# Fitting a nanobody to the helix and loops of a BspA family protein

This site on a bacterial BspA family leucine-rich repeat surface protein poses a problem of mixed chemistry. A helical stretch displays hydrophobic and positively charged side chains, while the neighbouring loops combine aromatic rings with small polar residues. A binder must cover the nonpolar surface while compensating any polar group it takes away from water.

The target sequence is: MKHKPTNVFELKELVRNEKINLGDIDTSNVGSFGLLFQNSTRKDFSGIETWGTSNVTYMVGTFSGAKHFNQDISSWDVSNVFEMSNMFLDADSFNQVVKWLGCS

The starting binder, a 123-residue nanobody, is: QVQLQESGGGLVQAGGSLRLSCTASGRTSSIKVMGWFRQAPGKEREFVATVWWKVGVTDYADSVKGRFTISRDNAKNTVYLQMNSLKPEDTAVYYCAALAFDGSDSSELEDYWGQGTQVTVSS

Folding the sequences together gives this model.
């Protein structure tokens, strides 16, 4: 069953629950990912690549301090995001080439 | 810790307007986003609006877009909800909410909730 949060408060509660697979979350109605995984201890980020992001406008610090994050999110549509500073600050495991960071 | 106190609820006729306020106290410098939720009798709590504290980015539920406006006054640690063109369906307890650090900049954000203020829209 998919979860369908409509705001960053609900989305943050869902992602903190490690029993919920991130691919079961429909993010198409969420407008902000600010600080969503800030300092998160989650180890399994599988499914996050499927998230609908076209309505997201704000991504500051989304993975800041997420020590285990290393998922390829190049598929994300960030065309409406106007601020994404520090998305990967202190994300010590992150080692992906993300095409939309300065390439599109 | 952050404490939130709502005010401004009351009884209003359909088509009318009401402005809610929510003042934060305690560790207010740790607040990153504030918002409003509402819960009608027998229904689940429903998102209304949020505003990111520093940058002012807002989000609204589809059911209130064009009628409600969220704003903030950083100097007063206060968020407002201006509710126009009110409908009986807007009747609910309105809760102020915040995401803030719990006392350490290195910790994850925690949610804080006010006690709620009743809004009743009569037909």
């Amino acid at each position: 069953m998919k979860h369908k949060p409509t705001n960053v408060f609900e989305l943050k509660e869902l992602v903190r629950n490690e029993k919920i697979n991130l691919g079961d979350i429909d993010t198409s109605n969420v407008g902000s990912f600010g600080l969503l995984f800030q300092n998160s201890t989650r180890k399994d980020f599988s499914g996050i690549e499927t998230w609908g992001t076209s309505n997201v406008t704000y991504m500051v610090g989304t993975f800041s301090g997420a020590k285990h994050f290393n998922q390829d999110i190049s598929s994300w549509d960030v065309s409406n995001v106007f601020e994404m500073s520090n998305m990967f600050l202190d994300a010590d495991s992150f080692n992906q080439v993300v095409k939309w960071l300065g390439c599109s | 810790q952050v404490q939130l106190q709502e005010s401004g609820g009351g009884l209003v006729q359909a088509g009318g307007s009401l402005r809610l306020s929510c003042t934060a106290s305690g560790r207010t410098s740790s607040i990153k986003v504030m918002g409003w939720f509402r819960q009608a009798p027998g229904k689940e709590r429903e998102f209304v609006a949020t505003v990111w504290w520093k940058v002012g980015v807002t989000d609204y539920a589809d059911s209130v877009k064009g009628r409600f406006t969220i704003s903030r006054d950083n100097a007063k640690n206060t968020v407002y909800l201006q509710m126009n063109s009110l409908k009986p369906e807007d009747t609910a307890v309105y809760y102020c909410a915040a995401l803030a650090f719990d006392g350490s900049d290195s910790s994850e954000l925690e949610d804080y909730w006010g006690q709620g203020t009743q809004v009743t829209v009569s037909s």

Numbering runs sequentially along each chain and follows no antibody scheme. All structures, and all judgments of stronger, weaker or unchanged binding, are computed rather than measured. Each variant is made from, and compared with, the best binder so far, called the parent.

## W52V

With W52V, the binder is expected to bind far less tightly. In CDR2, W52 rests against target V8, S32, G34 and Y58 and hydrogen-bonds to S32. Valine offers neither the broad ring nor the donor, which probably explains why the variant has no reliable placement.

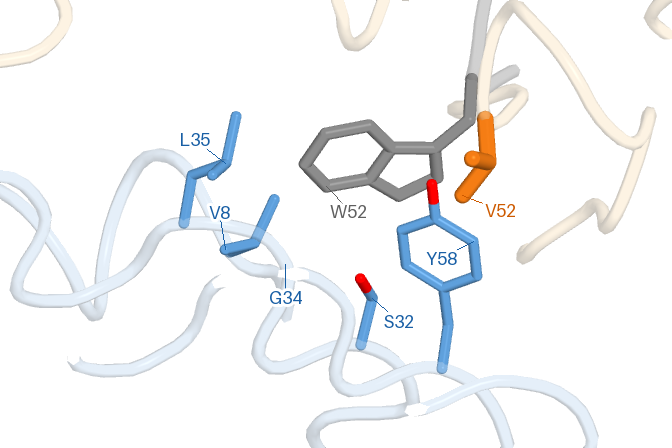
W52V is shown with the old side chain in gray, the new one in orange, and target V8, S32, G34, L35 and Y58 in blue. These views use one predicted model apiece and draw its polar contacts as dashes; the text follows the consensus of the predictions, so the two can differ.

## W52Y

The computed verdict on W52Y is a gain. Tyrosine gives up target V8 but keeps the other contacts and adds a hydrogen bond to the backbone of target G34, suggesting that its hydroxyl suits this loop. In CDR3, the D105 and S107 backbones gain hydrogen bonds to target N39, and E108 forms a salt bridge with target K12. This variant becomes the parent.

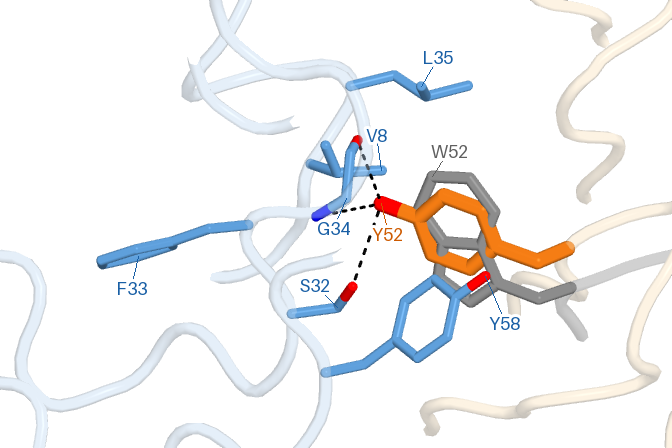
W52Y appears beside target S32, G34 and Y58.

## Y52G

The Y52G complex is predicted to be much weaker than the parent's. No dependable pose emerges, plausibly because glycine removes both the ring and the hydroxyl that engage target S32 and G34.

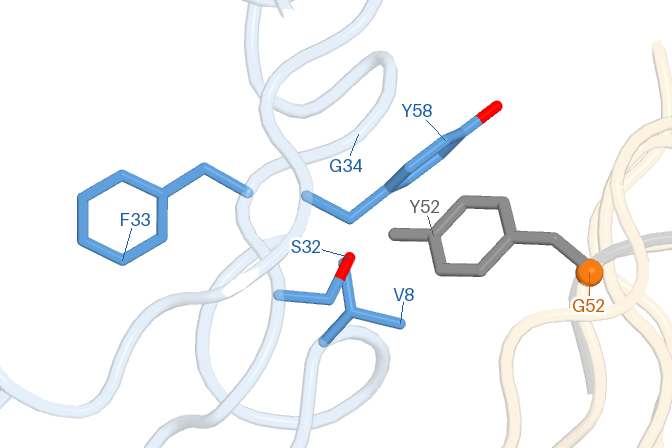
Y52G is overlaid on the parent's pose near target S32, G34 and Y58.

## Y52G+V55T

With Y52G+V55T in place, predicted binding falls sharply, and the pose is uncertain. Threonine adds polarity where binder V55 meets target Y58, but Y52G alone is already so damaging that the second mutation cannot be assessed.

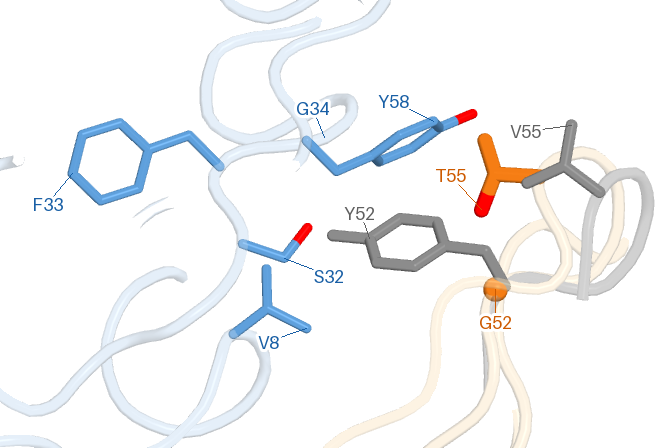
Y52G+V55T is overlaid on the parent's pose near target S32, G34 and Y58.

## A98M

The A98M variant is predicted to bind about as well as the parent. Either side chain at this CDR3 position only grazes target F9, so the added hydrophobic bulk apparently buys little. Binder E108 gains a hydrogen bond to the backbone of target T41, but the mutation is not kept.

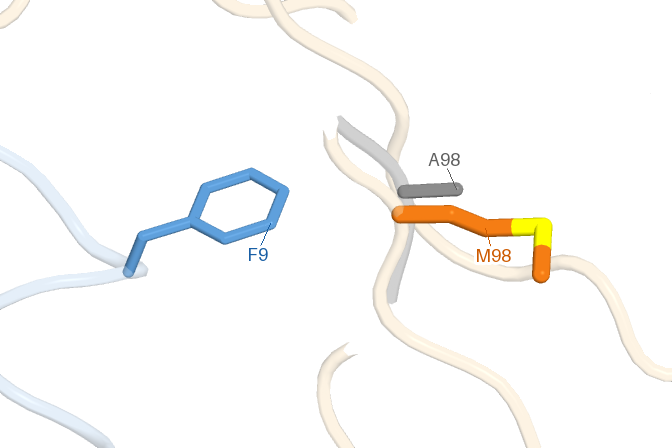
A98M is shown with target F9.

## A97E

With A97E, the binder is expected to bind far less tightly. A97 in CDR3 lies against target F9, as do binder V33, F37, T50 and L99. The variant cannot be placed with confidence, and a larger, charged side chain probably fits this largely nonpolar pocket poorly.

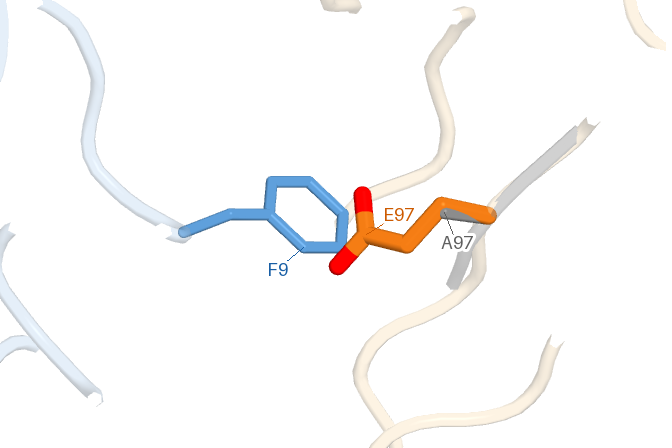
A97E is superimposed on the parent's pose beside target F9.

## F101A

For F101A, the predicted verdict is a gain. The CDR3 phenylalanine leans on target Q38, whereas alanine makes no lasting contact, and binder E108 now packs against target K12. Removing a large ring from a polar neighbourhood may let the loop settle better. F101A joins W52Y in the parent.

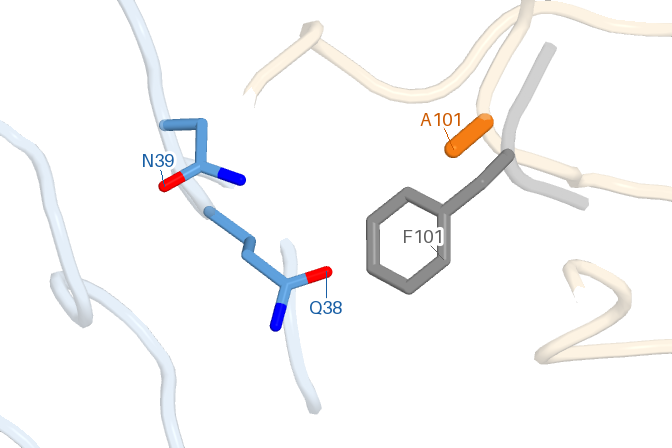
F101A appears with target Q38 and N39.

## E110K

The modelled E110K complex is about as tight as the parent's. Reversing a CDR3 charge near target R16 might seem costly, but here both glutamate and lysine only brush that arginine, which may explain the indifference. The parent retains E110.

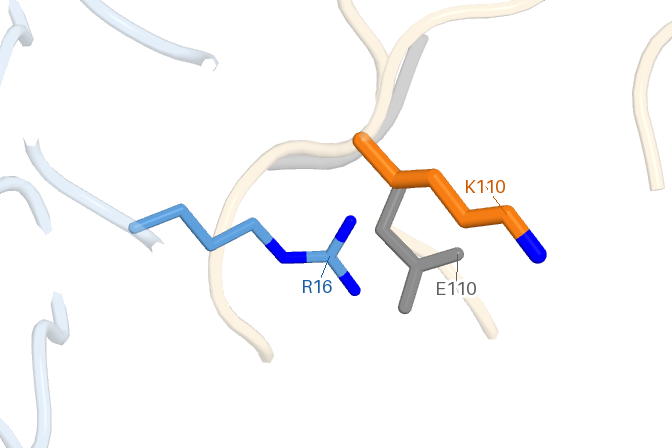
E110K is shown beside target R16.

## Y52R

With Y52R in place, computed binding drops steeply, and no reliable pose is found. Arginine can donate hydrogen bonds, but its flexible, charged chain is probably a poor substitute for a rigid phenol against target S32, G34 and Y58.

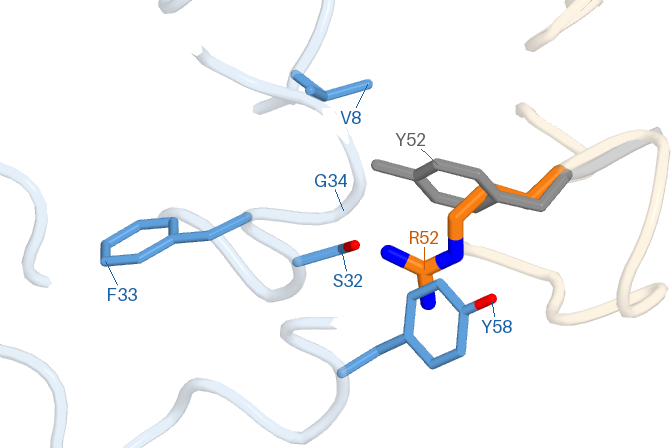
Y52R is laid onto the parent's pose near target S32, G34 and Y58.

## Y52F

The Y52F variant is predicted to bind far worse. Phenylalanine still covers target S32, G34 and Y58, but the hydrogen bonds to S32 and the G34 backbone disappear, as does the packing of binder E108 on target K12. Because only the hydroxyl is removed, this comparison argues strongly that a ring alone is insufficient.

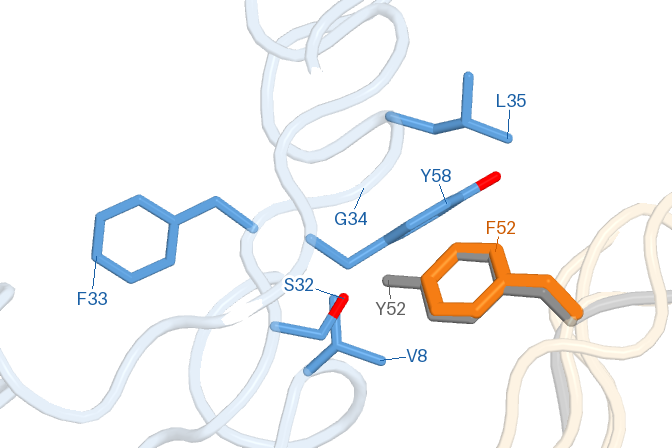
Y52F appears among target S32, G34 and Y58.

## L109I

With L109I, much weaker binding is expected. This CDR3 residue keeps its backbone hydrogen bond to target R16 and gains contact with target K12, while binder S107 loses its backbone bond to target N39. The altered shape may disturb the loop, although these contacts hardly explain so large a loss.

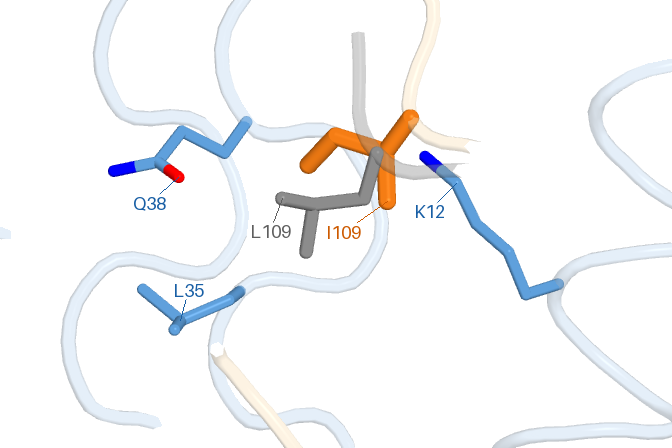
L109I is shown with target K12, L35 and Q38.

## K54D+D59M

The computed verdict on K54D+D59M, both in CDR2, is a gain. D59 only skims target T6 and G31, whereas methionine packs against target G31 and S32. Position 54 has no steady contact before or after, and binder V55 loses its packing on target Y58. Replacing a carboxylate with a flexible nonpolar chain plausibly improves the fit, but neither mutation is tested alone. Both pass into the parent.

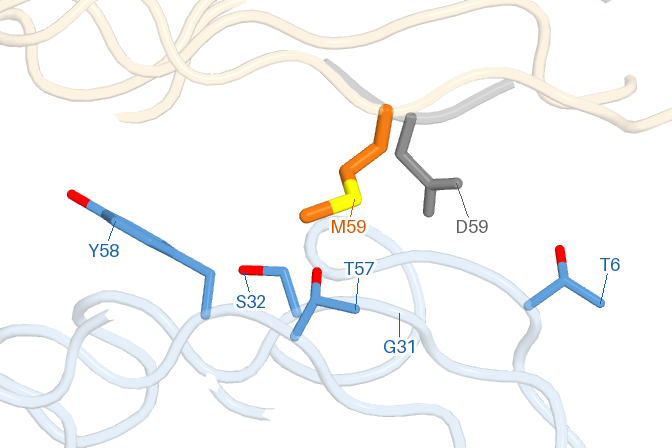
D59M is shown with target T6, G31, S32, T57 and Y58.

## V33K+G35L

The V33K+G35L complex is predicted to be far weaker than the parent's. In CDR1, V33 presses on target F9 and G35 lightly touches it. The variant has no trustworthy pose. Added charge, added bulk or both may spoil the pocket around that ring.

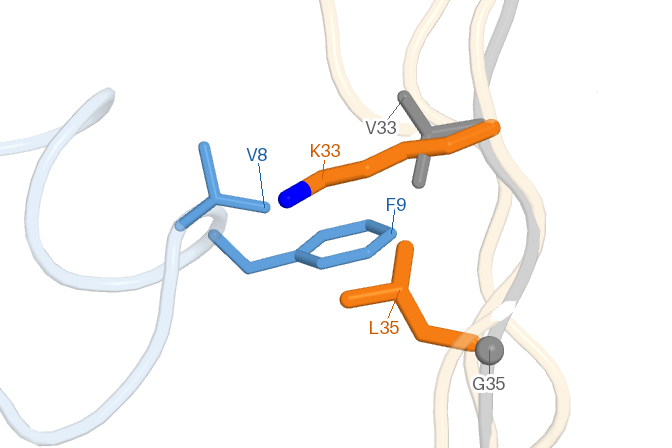
V33K+G35L is overlaid on the parent's pose beside target V8 and F9.

## D111Y

With D111Y in place, predicted binding falls. The CDR3 aspartate scarcely reaches target F9, while tyrosine packs against target F9, K12 and E13 and hydrogen-bonds to the backbones of F9 and E13. Target K12 also gains packing from binder L99 and loses it from E108. The contacts do not clearly explain the decline, a reminder that touching more of the target need not help.

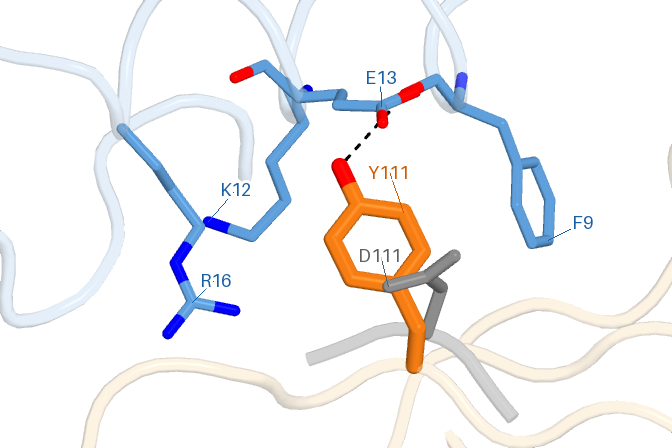
D111Y appears with target F9, K12, E13 and R16.

## L109T

The L109T variant is expected to bind about as well as the parent and is not retained. Leucine, which in this parent rests on target L35, gives way to a threonine whose backbone hydrogen-bonds to target R16. That arginine gains a salt bridge with binder D111 but loses its bridge with E110 and its packing with E108, changes that may cancel. Since threonine is also β-branched, branching alone cannot explain the L109I result.

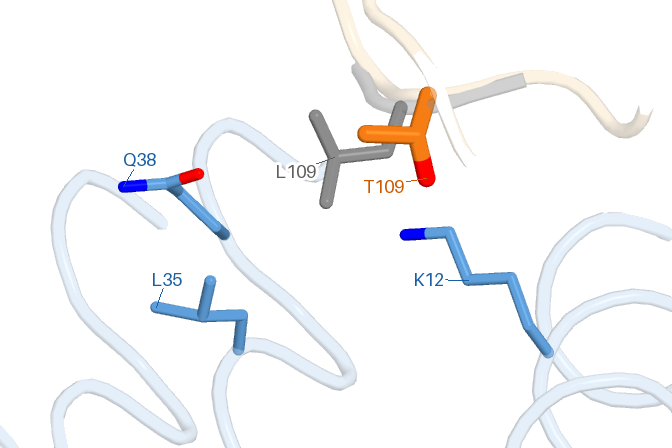
L109T is shown near target K12, L35 and Q38.

## Y52N+S107T

With Y52N+S107T, the binder is expected to bind much less tightly, and its placement is unresolved. Asparagine is polar but lacks the ring that now covers target S32, G34, L35 and Y58. Binder S107 only grazes target N39, so Y52N is the likelier cause, although it is not isolated.

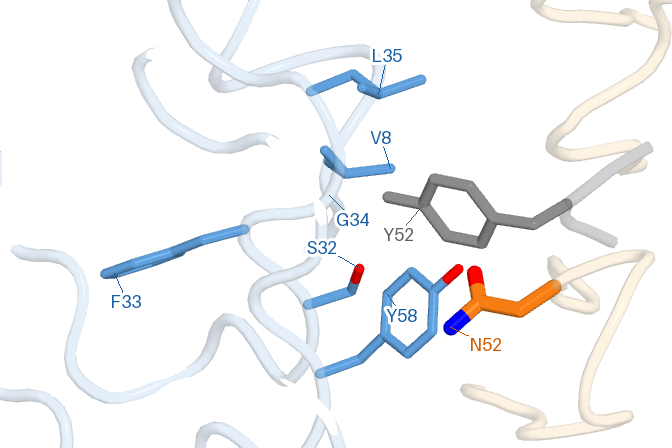
Y52N appears beside target S32, G34, L35 and Y58.

## A98F+E108N

For A98F+E108N, the predicted verdict is a large loss. Position 98 stays at the margin of target F9. E108 packs against target K12, R16 and S40 and forms a salt bridge with K12, whereas asparagine makes only a hydrogen bond to K12. Binder D105 also loses its bond to target N39, while M59 gains contact with target Y58. The lost charge pairing is a plausible cause, but the bulky F98 may contribute.

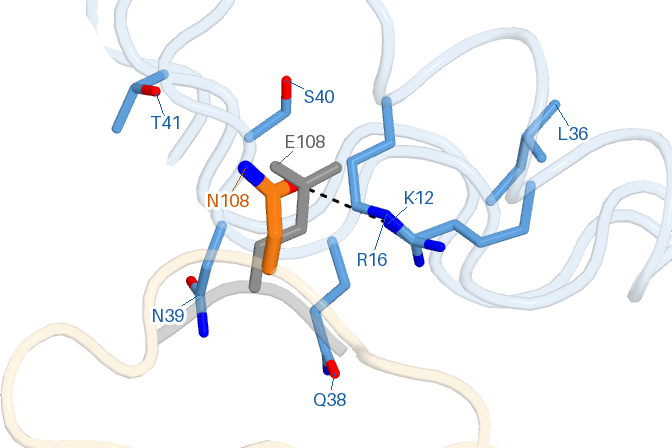
E108N is shown with target K12, R16, N39 and S40.

## Y52F+L109I

The modelled Y52F+L109I complex is far weaker than the parent's and has no well-defined pose. It lacks the hydroxyl that bonds to target S32 and G34 and reshapes the side chain on target L35. Each mutation is unfavourable alone in an earlier parent, and neither rescues the other.

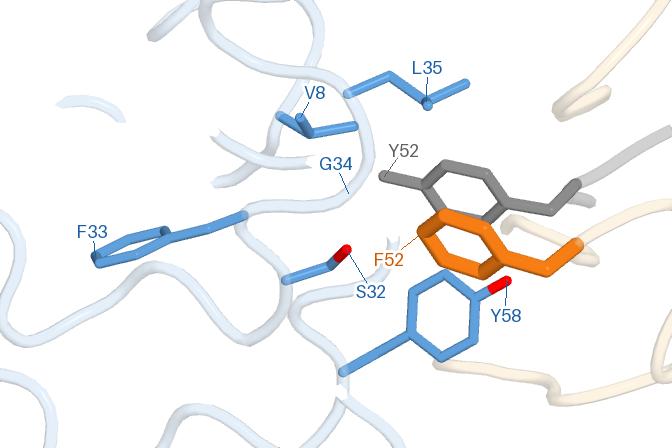
Y52F is shown with target S32, G34, L35 and Y58.

## S107R

With S107R in place, predicted binding stays roughly level. Serine and arginine both make only glancing contact with target N39, suggesting that this CDR3 side chain contributes little. The mutation is not carried forward.

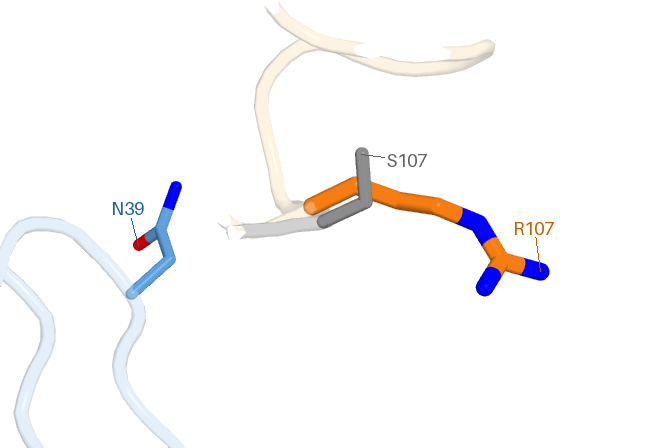
S107R appears beside target N39.

## What this target asks of a binder

The best design is W52Y+K54D+D59M+F101A, which has a confidently modelled interface and is predicted to bind far better than the starting nanobody.

Its sequence is: QVQLQESGGGLVQAGGSLRLSCTASGRTSSIKVMGWFRQAPGKEREFVATVYWDVGVTMYADSVKGRFTISRDNAKNTVYLQMNSLKPEDTAVYYCAALAADGSDSSELEDYWGQGTQVTVSS

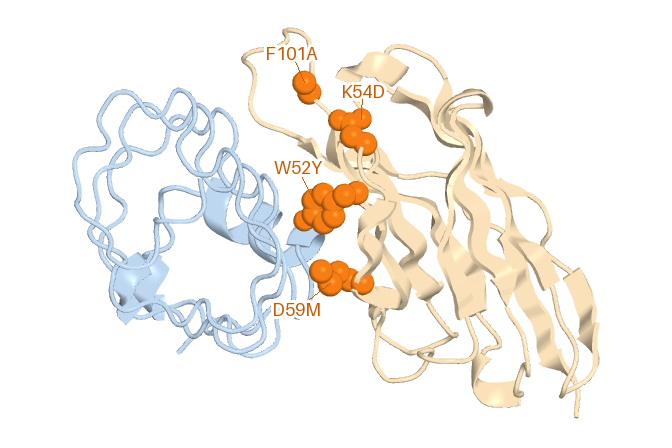
The final complex shows the target in pale blue and the binder in pale orange, with side chains that differ from the start as orange spheres.

Most clearly, the predictions favor tyrosine at binder position 52, with its ring against target S32, G34, L35 and Y58 and its hydroxyl bonding to S32 and the G34 backbone. Tryptophan does less well, and every variant with another residue there does far worse. Nearby, binder V57 covers target Y58 and F82, and M59, favored together with D54, lies on target G31 and S32.

They also favor an uncharged pocket for target F9, formed by binder V33, T50, A97, L99 and framework F37. Variants that bring charge and bulk to position 97, or to 33 and 35 together, fare much worse.

In CDR3, the preferred design has a small alanine at 101, a D105 backbone bond to target N39 and an acidic E108 beside target K12 and R16. Position 109 accepts leucine or threonine, but the predictions disfavor isoleucine there and tyrosine at 111. A98M, S107R and E110K, each made where contact is marginal, bring no predicted benefit.